Side-chain choices in a minibinder against a Cryobacterium DUF732 protein

The target is a DUF732 domain-containing protein from Cryobacterium, possibly a single domain of it. Its binding site is a mostly helical surface, where aliphatic side chains and tyrosines lie among polar and charged residues.

Target sequence: MLDKQTKTMVNLYSQVVCTNLAERPDLDLNDAVEKVLATYATEGLSEESRIELAHRVLEQSAAKSCPDQSERVTADLTGE

Starting binder, 66 residues: SFSAAVHVLLLLKEMGADKYLTREQFREFAKEWKEKDNEKAAEIILKNFPERRDEIKEVLEEVKAQ

Structure prediction before any mutation:
């Protein structure tokens, strides 16, 4: 289930993710994920699933459209 | 499913990536919510994308007319 949703989101948004990563080298991705969780409750998904979805979309978007950003994405999401 | 799309869009907004979203990307979201009729998702998106509110409303009306 999550795999299909991730693939769809990556196909739609990987270029947007990569453009933003290039424009914002100082952006802390883990902080953004936590802020979304704290600010916006989404029905139908557990907090764990929302974290996993965000991580997968960011990591797979970088791998697809900006591989040079993949190390940064992984480091940010796994905690410095 | 609609919750996943909403969550990803809000993540992009939190990252400051919303200015790179295209009209077509909002249309793809609107198609899914037409099928699911999730008015709460529409309210959340309109509230959180105020600079694109008119565009999003126009896209929603276009999808509903189909």
């Amino acid at each position: 289930m999550l795999d299909k949703q991730t693939k769809t989101m990556v196909n739609l948004y990987s270029q947007v993710v990569c453009t933003n990563l290039a424009e914002r080298p100082d952006l802390d991705l883990n902080d953004a994920v936590e802020k979304v969780l704290a600010t916006y409750a989404t029905e139908g998904l557990s907090e764990e699933s929302r974290i996993e979805l965000a991580h997968r979309v960011l990591e797979q978007s970088a791998a697809k459209s900006c591989p040079d950003q993949s190390e940064r994405v992984t480091a940010d999401l796994t905690g410095e | 499913s609609f919750s996943a799309a909403v969550h990803v869009l809000l993540l992009l907004k939190e990252m400051g990536a919303d200015k790179y979203l295209t009209r077509e990307q909002f249309r793809e979201f609107a198609k899914e919510w037409k099928e699911k009729d999730n008015e709460k998702a529409a309210e959340i998106i309109l509230k959180n994308f105020p600079e694109r509110r008119d565009e999003i409303k126009e896209v929603l009306e276009e999808v509903k007319a189909q």

Structures and outcomes alike are computed, so every change in binding here is a prediction rather than a measurement. Each variant carries mutations in the binder and is compared with the parent sequence, the best design up to that point.

1. What happens with L10F+L11D, in the binder's first helix? Result: Predicted affinity falls steeply. In the parent sequence, L10 rests on target Y40, while L11 sits among target A32, V33, V36, A54 and L58. The variant cannot be placed reliably, so its contacts are unknown. Burying a charged aspartate in that nonpolar patch is the likely problem, although the phenylalanine may contribute.

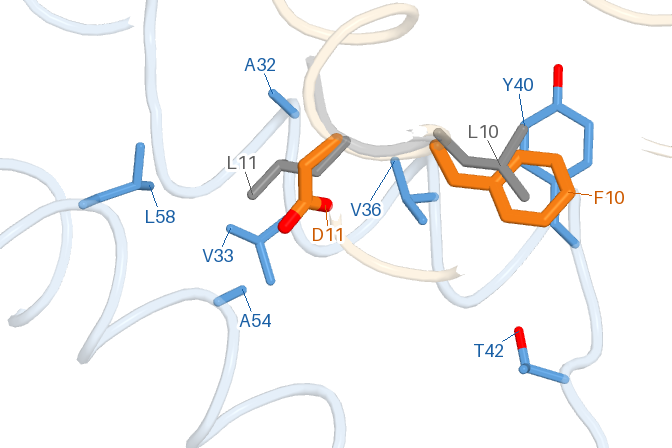
L10F+L11D laid onto the parent sequence's pose near target V33, V36, Y40 and L58, with old side chains gray, new ones orange and target residues blue. Each close-up shows one of several predicted models, with close polar atoms joined by dashes; a bond that most other predictions lack is treated as absent in the text.

2. How does H7Q+L12W fare in the same helix? Result: It ranks far worse. Binder H7 normally touches target V36 and R50 and hydrogen-bonds to the latter's backbone, while binder L12 lies against target Y13. Again, no trustworthy pose emerges. Losing the histidine ring or crowding the tyrosine with tryptophan could each be responsible.

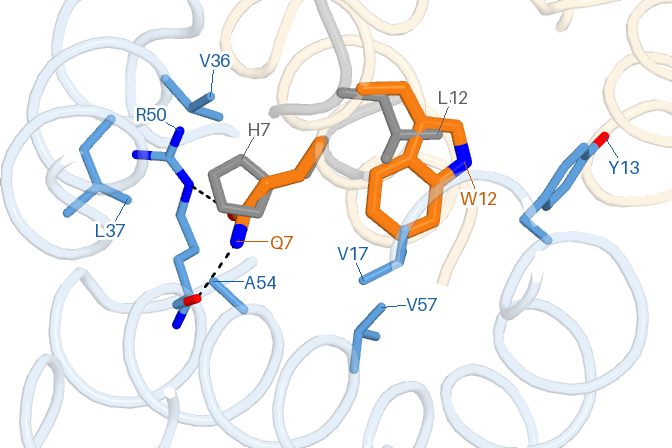
H7Q+L12W with target Y13, V36, R50 and A54.

3. What about A5P+Q25N, in the first and second helices? Result: Predicted affinity rises, and both mutations enter the parent sequence. Proline keeps alanine's contact with target M9. The shorter amide still meets target Y13 and hydrogen-bonds to the backbone of target L12. Binder H7 now reaches target L53, but such similar contacts neither explain the gain well nor show which mutation earns it.

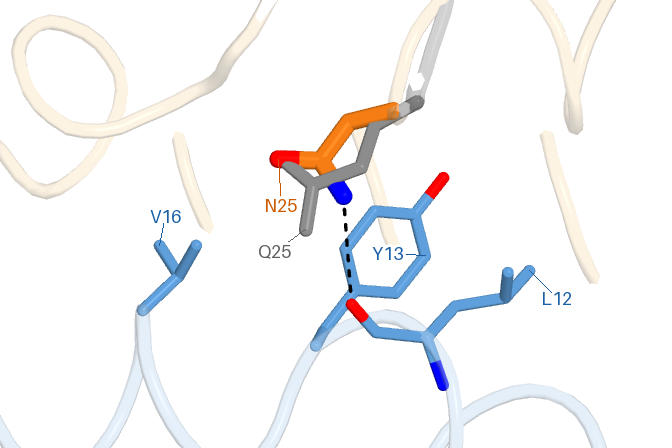
Q25N beside target L12, Y13 and V16.

4. What does A17Q do in the loop after the first helix? Result: It is expected to hurt. Alanine fits against target N20, whereas glutamine finds no lasting partner. The hydrogen bond from binder M15's backbone to that same asparagine also goes, and new contacts at binder F2 do not compensate. The longer, polar side chain may fit this turn poorly.

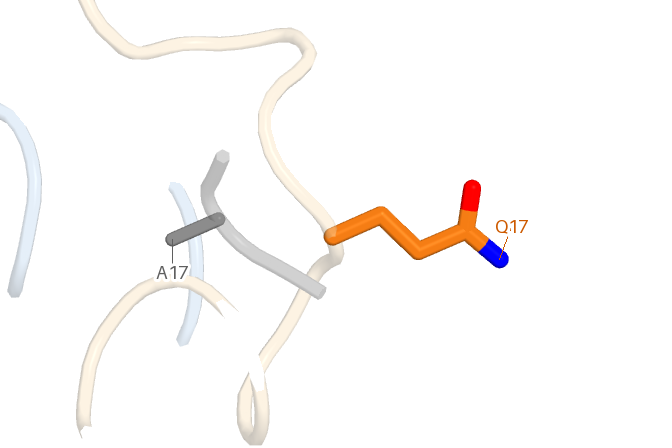
A17Q, with the old binder laid onto the new pose and no target residue near enough to draw.

5. Where does P5I+N48F lead, changing the first and third helices? Result: Predicted affinity decreases. Isoleucine still touches target M9, but phenylalanine trades asparagine's packing and hydrogen bond with target Y40 for a contact with target T39. Binder H7 also leaves target L53. The lost hydrogen bond may matter, though the mutations cannot be judged separately.

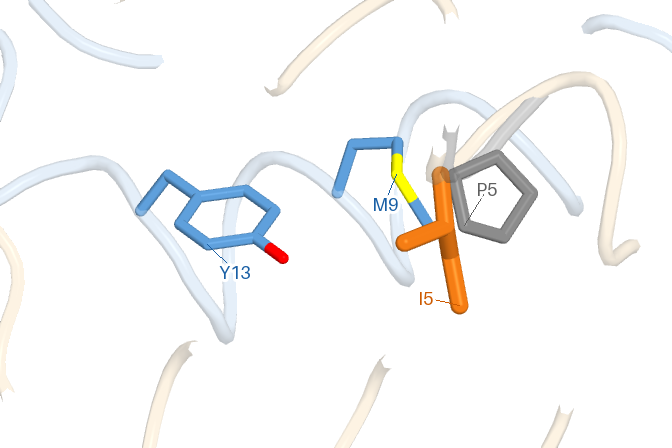
P5I near target M9 and Y13.

6. What follows from H7A+Y20N, in the first helix and the loop beyond it? Result: The variant ranks far worse. Alanine touches target Y40 and R50 but lacks histidine's hydrogen bond and its reach to target V36 and L53. Tyrosine lies against target T19, N20 and E23, a surface that asparagine only grazes. Both smaller side chains plausibly leave gaps.

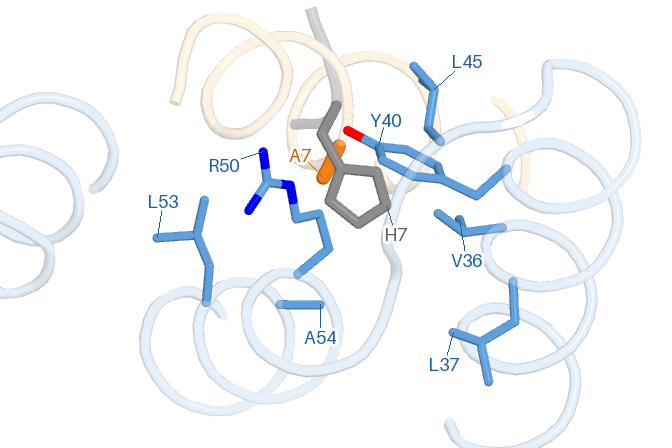
H7A among target V36, Y40, R50 and L53.

7. How does A4M affect the start of the first helix? Result: Predicted affinity increases, and M4 is carried forward. Alanine touches target Q5 and L53; methionine keeps these and adds target T6 and M9. Its long, flexible side chain appears to fill space that alanine leaves empty. Binder F2 also settles against target Y40, G44 and L45, although binder N48 loses its hydrogen bond.

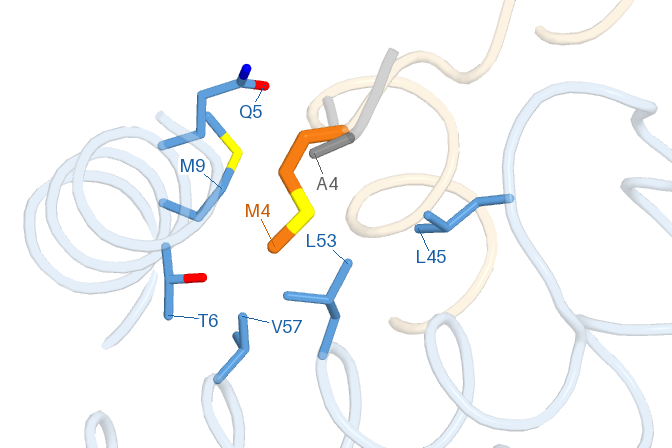
A4M with target Q5, T6, M9 and L53.

8. What comes of H7F+W33I, in the first and second helices? Result: The pair ranks better and joins the parent sequence. Phenylalanine gives up the hydrogen bond to target R50's backbone, but keeps packing against target Y40 and R50 and adds target V36 and A54. Binder F2 gains a backbone hydrogen bond with target E43. A nonpolar ring seems to suit this pocket. Neither residue at position 33 holds a target contact, yet W33I could contribute through the binder's fold.

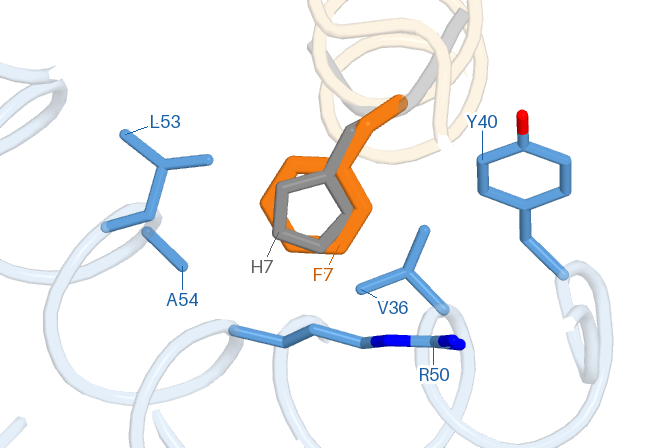
H7F among target V36, Y40, R50 and A54.

9. How does L10I+N48F compare, in the first and third helices? Result: Predicted affinity is essentially unchanged, and the parent sequence stays. Isoleucine retains leucine's contacts with target T39 and Y40 and adds target V36. Phenylalanine leans on target T39, which asparagine only brushes, while binder I44 loses target Y40. Extra contact need not improve a prediction.

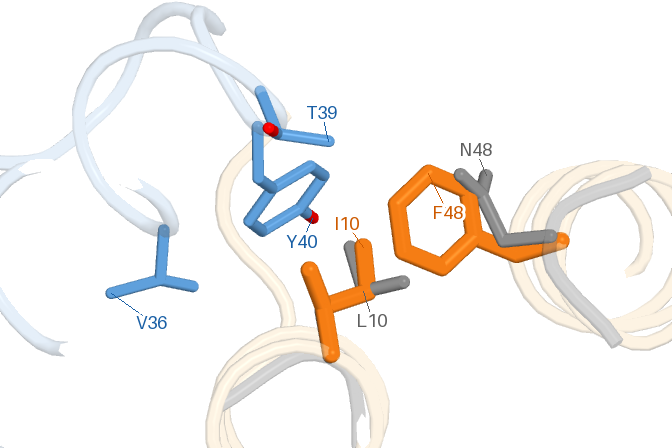
L10I+N48F beside target V36, T39 and Y40.

10. What is the effect of V8I+E32A, in the first and second helices? Result: Predicted affinity falls sharply. Valine fits between target M9, Y13 and V57, and isoleucine loses the tyrosine despite being larger. Binder E14 also loses its hydrogen bond to target T39. The space may be too snug for another carbon. Position 32 has no stable target contact either way, but removing its charge could act indirectly.

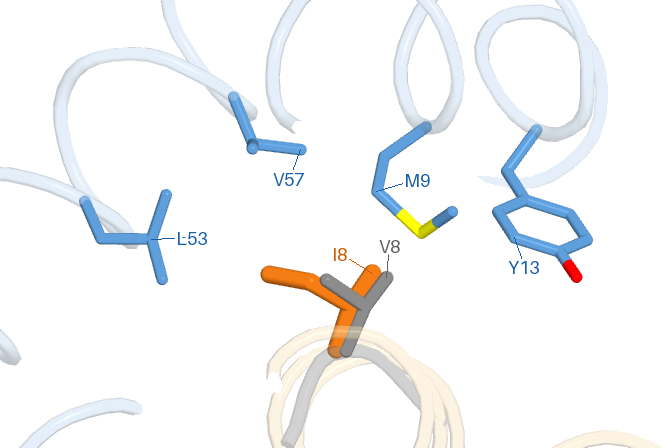
V8I with target M9, Y13, L53 and V57.

11. What if two loop positions change, as in F2M+L21P? Result: This is expected to hurt greatly. Binder F2 nestles among target Y40, L45, R50 and L53, whereas methionine touches only target E43, without the former backbone hydrogen bond. Proline loses leucine's hold on target Y13 and V16 and restricts the backbone. Lost hydrophobic packing in both places probably contributes.

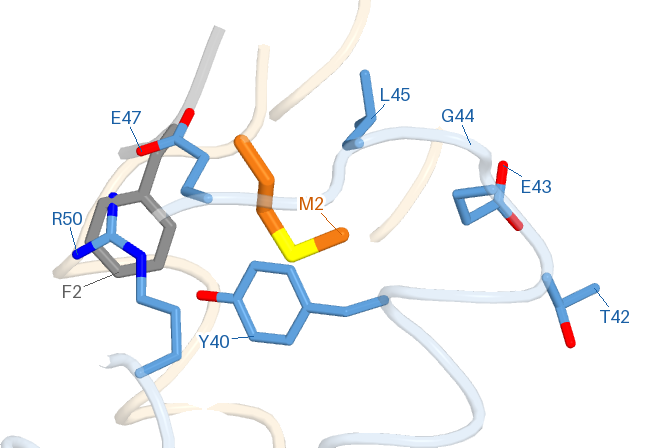
F2M near target Y40, E43, L45 and R50.

12. How does F7I alone perform in the first helix? Result: It ranks far worse. Isoleucine keeps target Y40 and R50 but exchanges target V36 and A54 for L53. Binder F2 also loses some packing and its hydrogen bond to target E43. Hydrophobicity alone seems insufficient: a flat ring may both fill the pocket and help seat F2.

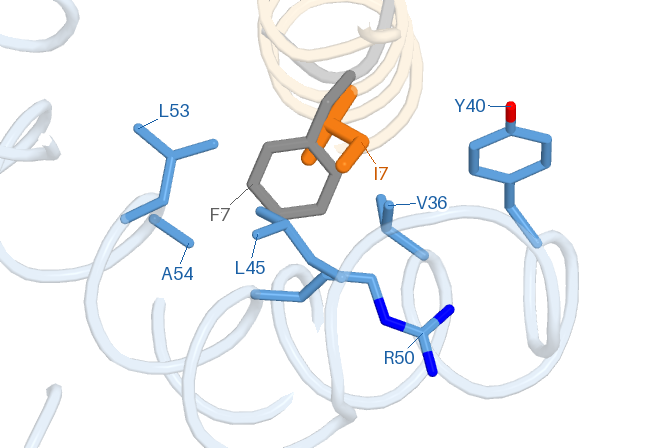
F7I among target V36, Y40, R50, L53 and A54.

13. What about A17S+E32D, in the loop and the helix that follows? Result: Predicted affinity decreases greatly. Serine, like glutamine earlier, loses alanine's contact with target N20, suggesting that polar side chains fit poorly here. Position 32 still has no steady target partner, while binder F2 and E14 lose their hydrogen bonds. The local contacts do not explain so large a drop.

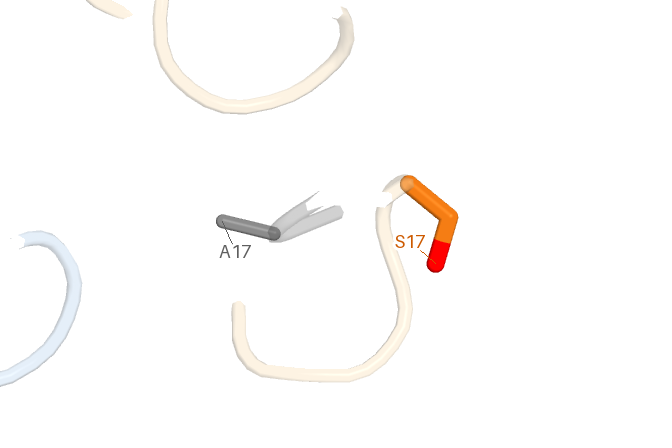
A17S, with the old binder overlaid on the new pose and no target residue within drawing range.

14. What does F7A+Y20E do to the first helix and adjoining loop? Result: The variant ranks far worse. Of phenylalanine's partners, alanine retains only target Y40, and binder F2 again loses contacts. Glutamate touches target T19 but brings a negative charge close to target E23. An underfilled pocket and charge repulsion are both plausible causes.

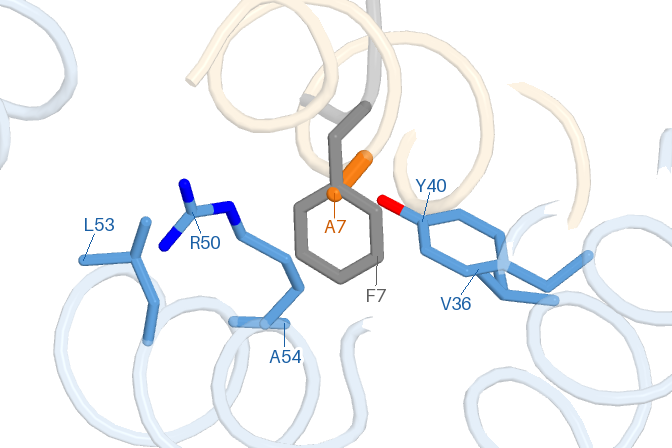
F7A with target V36, Y40, R50 and A54.

15. How does the loop take Y20L alone? Result: Predicted affinity holds about level, and the parent sequence keeps tyrosine. Leucine preserves the contacts with target T19 and N20 while losing target E23, and binder M15 gains a backbone hydrogen bond to target R24. A sizeable uncharged side chain apparently suffices here, even without a ring.

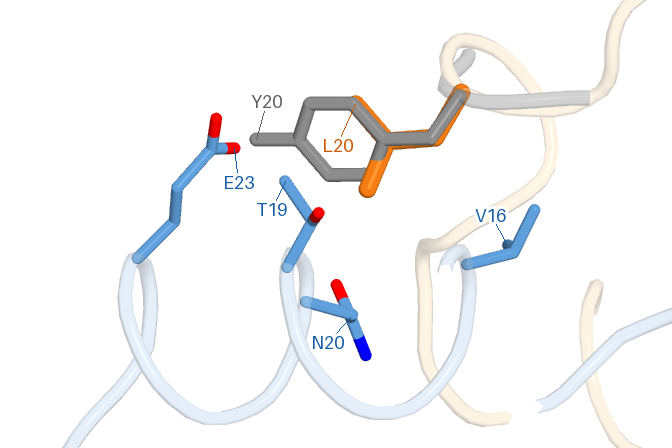
Y20L beside target V16, T19, N20 and E23.

16. And L21M, one position along the loop? Result: Predicted affinity falls. Leucine spans target Y13 and V16, but methionine keeps only the valine. Farther away, binder F2 loses target Y40 and L45 and its backbone hydrogen bond, although binder M4 and F7 gain contacts. Leucine's branched shape may fit this patch better.

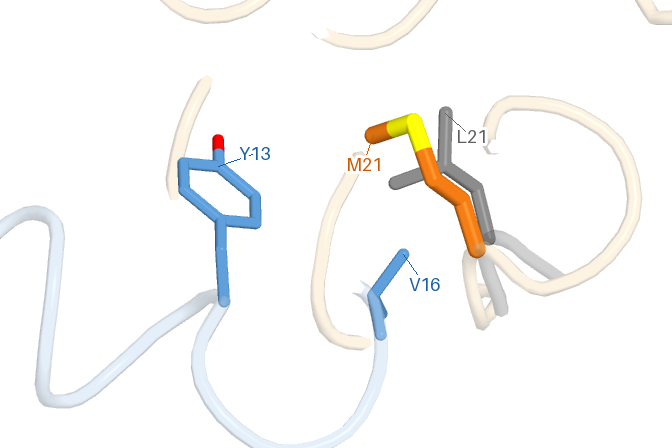
L21M near target Y13 and V16.

17. What happens with F7D+E14Y, both in the first helix? Result: The pair ranks worse. Aspartate touches target V36, hydrogen-bonds to target Y40 and forms a salt bridge with target R50, but loses target A54, and binder F2 sheds contacts. Tyrosine keeps glutamate's partners, target A32, K35, V36 and T39. The new polar bonds may partly offset the missing ring, though E14Y could also shape the outcome.

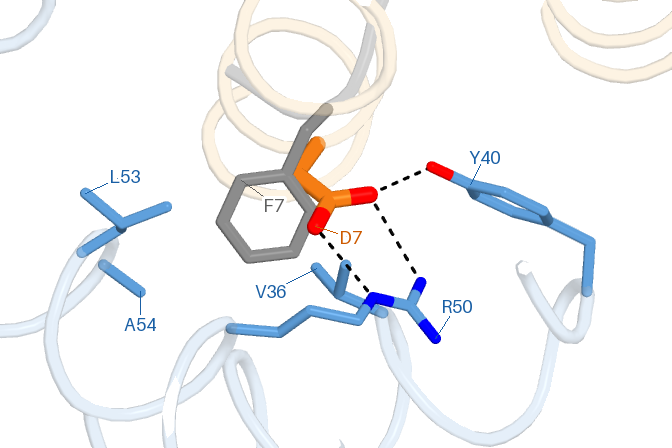
F7D among target V36, Y40, R50 and A54.

The best design overall is variant 8, which carries A4M+A5P+H7F+Q25N+W33I. It ranks far better than the starting binder, and its interface is predicted with confidence.

Final sequence: SFSMPVFVLLLLKEMGADKYLTRENFREFAKEIKEKDNEKAAEIILKNFPERRDEIKEVLEEVKAQ

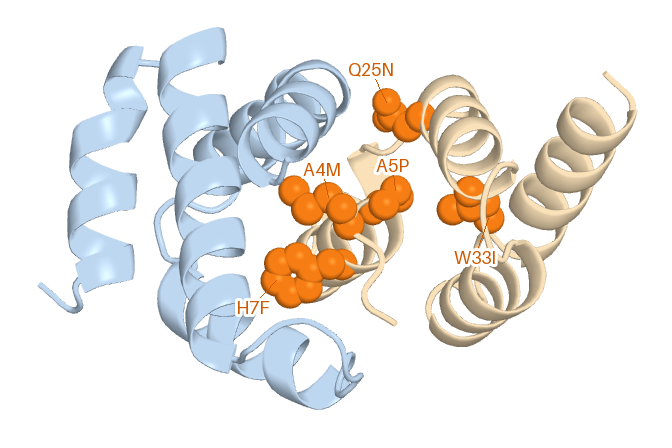
The whole final complex, with the target pale blue, the binder pale orange and side chains that differ from the start as orange spheres.

What, then, does this target want from a binder? The predictions favor a largely hydrophobic helix face. On it, a long methionine at position 4 reaches target Q5, T6, M9 and L53, and a phenylalanine at 7 lies among target V36, Y40, R50 and A54. Single mutations support both choices. Paired mutations suggest, less firmly, keeping a compact valine at 8 and a nonpolar leucine at 11.

In the binder's flanking loops, the predictions favor alanine at 17, leucine at 21 against target Y13 and V16, and either tyrosine or leucine at 20. Phenylalanine also appears preferred at 2, where many poorer variants lose contacts. Hydrogen bonds from binder E14 and N25, and from the backbones of binder F2, S3 and M15, complete the modelled interface.

The predictions disfavor removing the ring at binder position 7, making 17 polar, or putting methionine or proline at 21. Negative charge also looks best avoided at 11, which faces a nonpolar patch, and at 20, which sits beside target E23.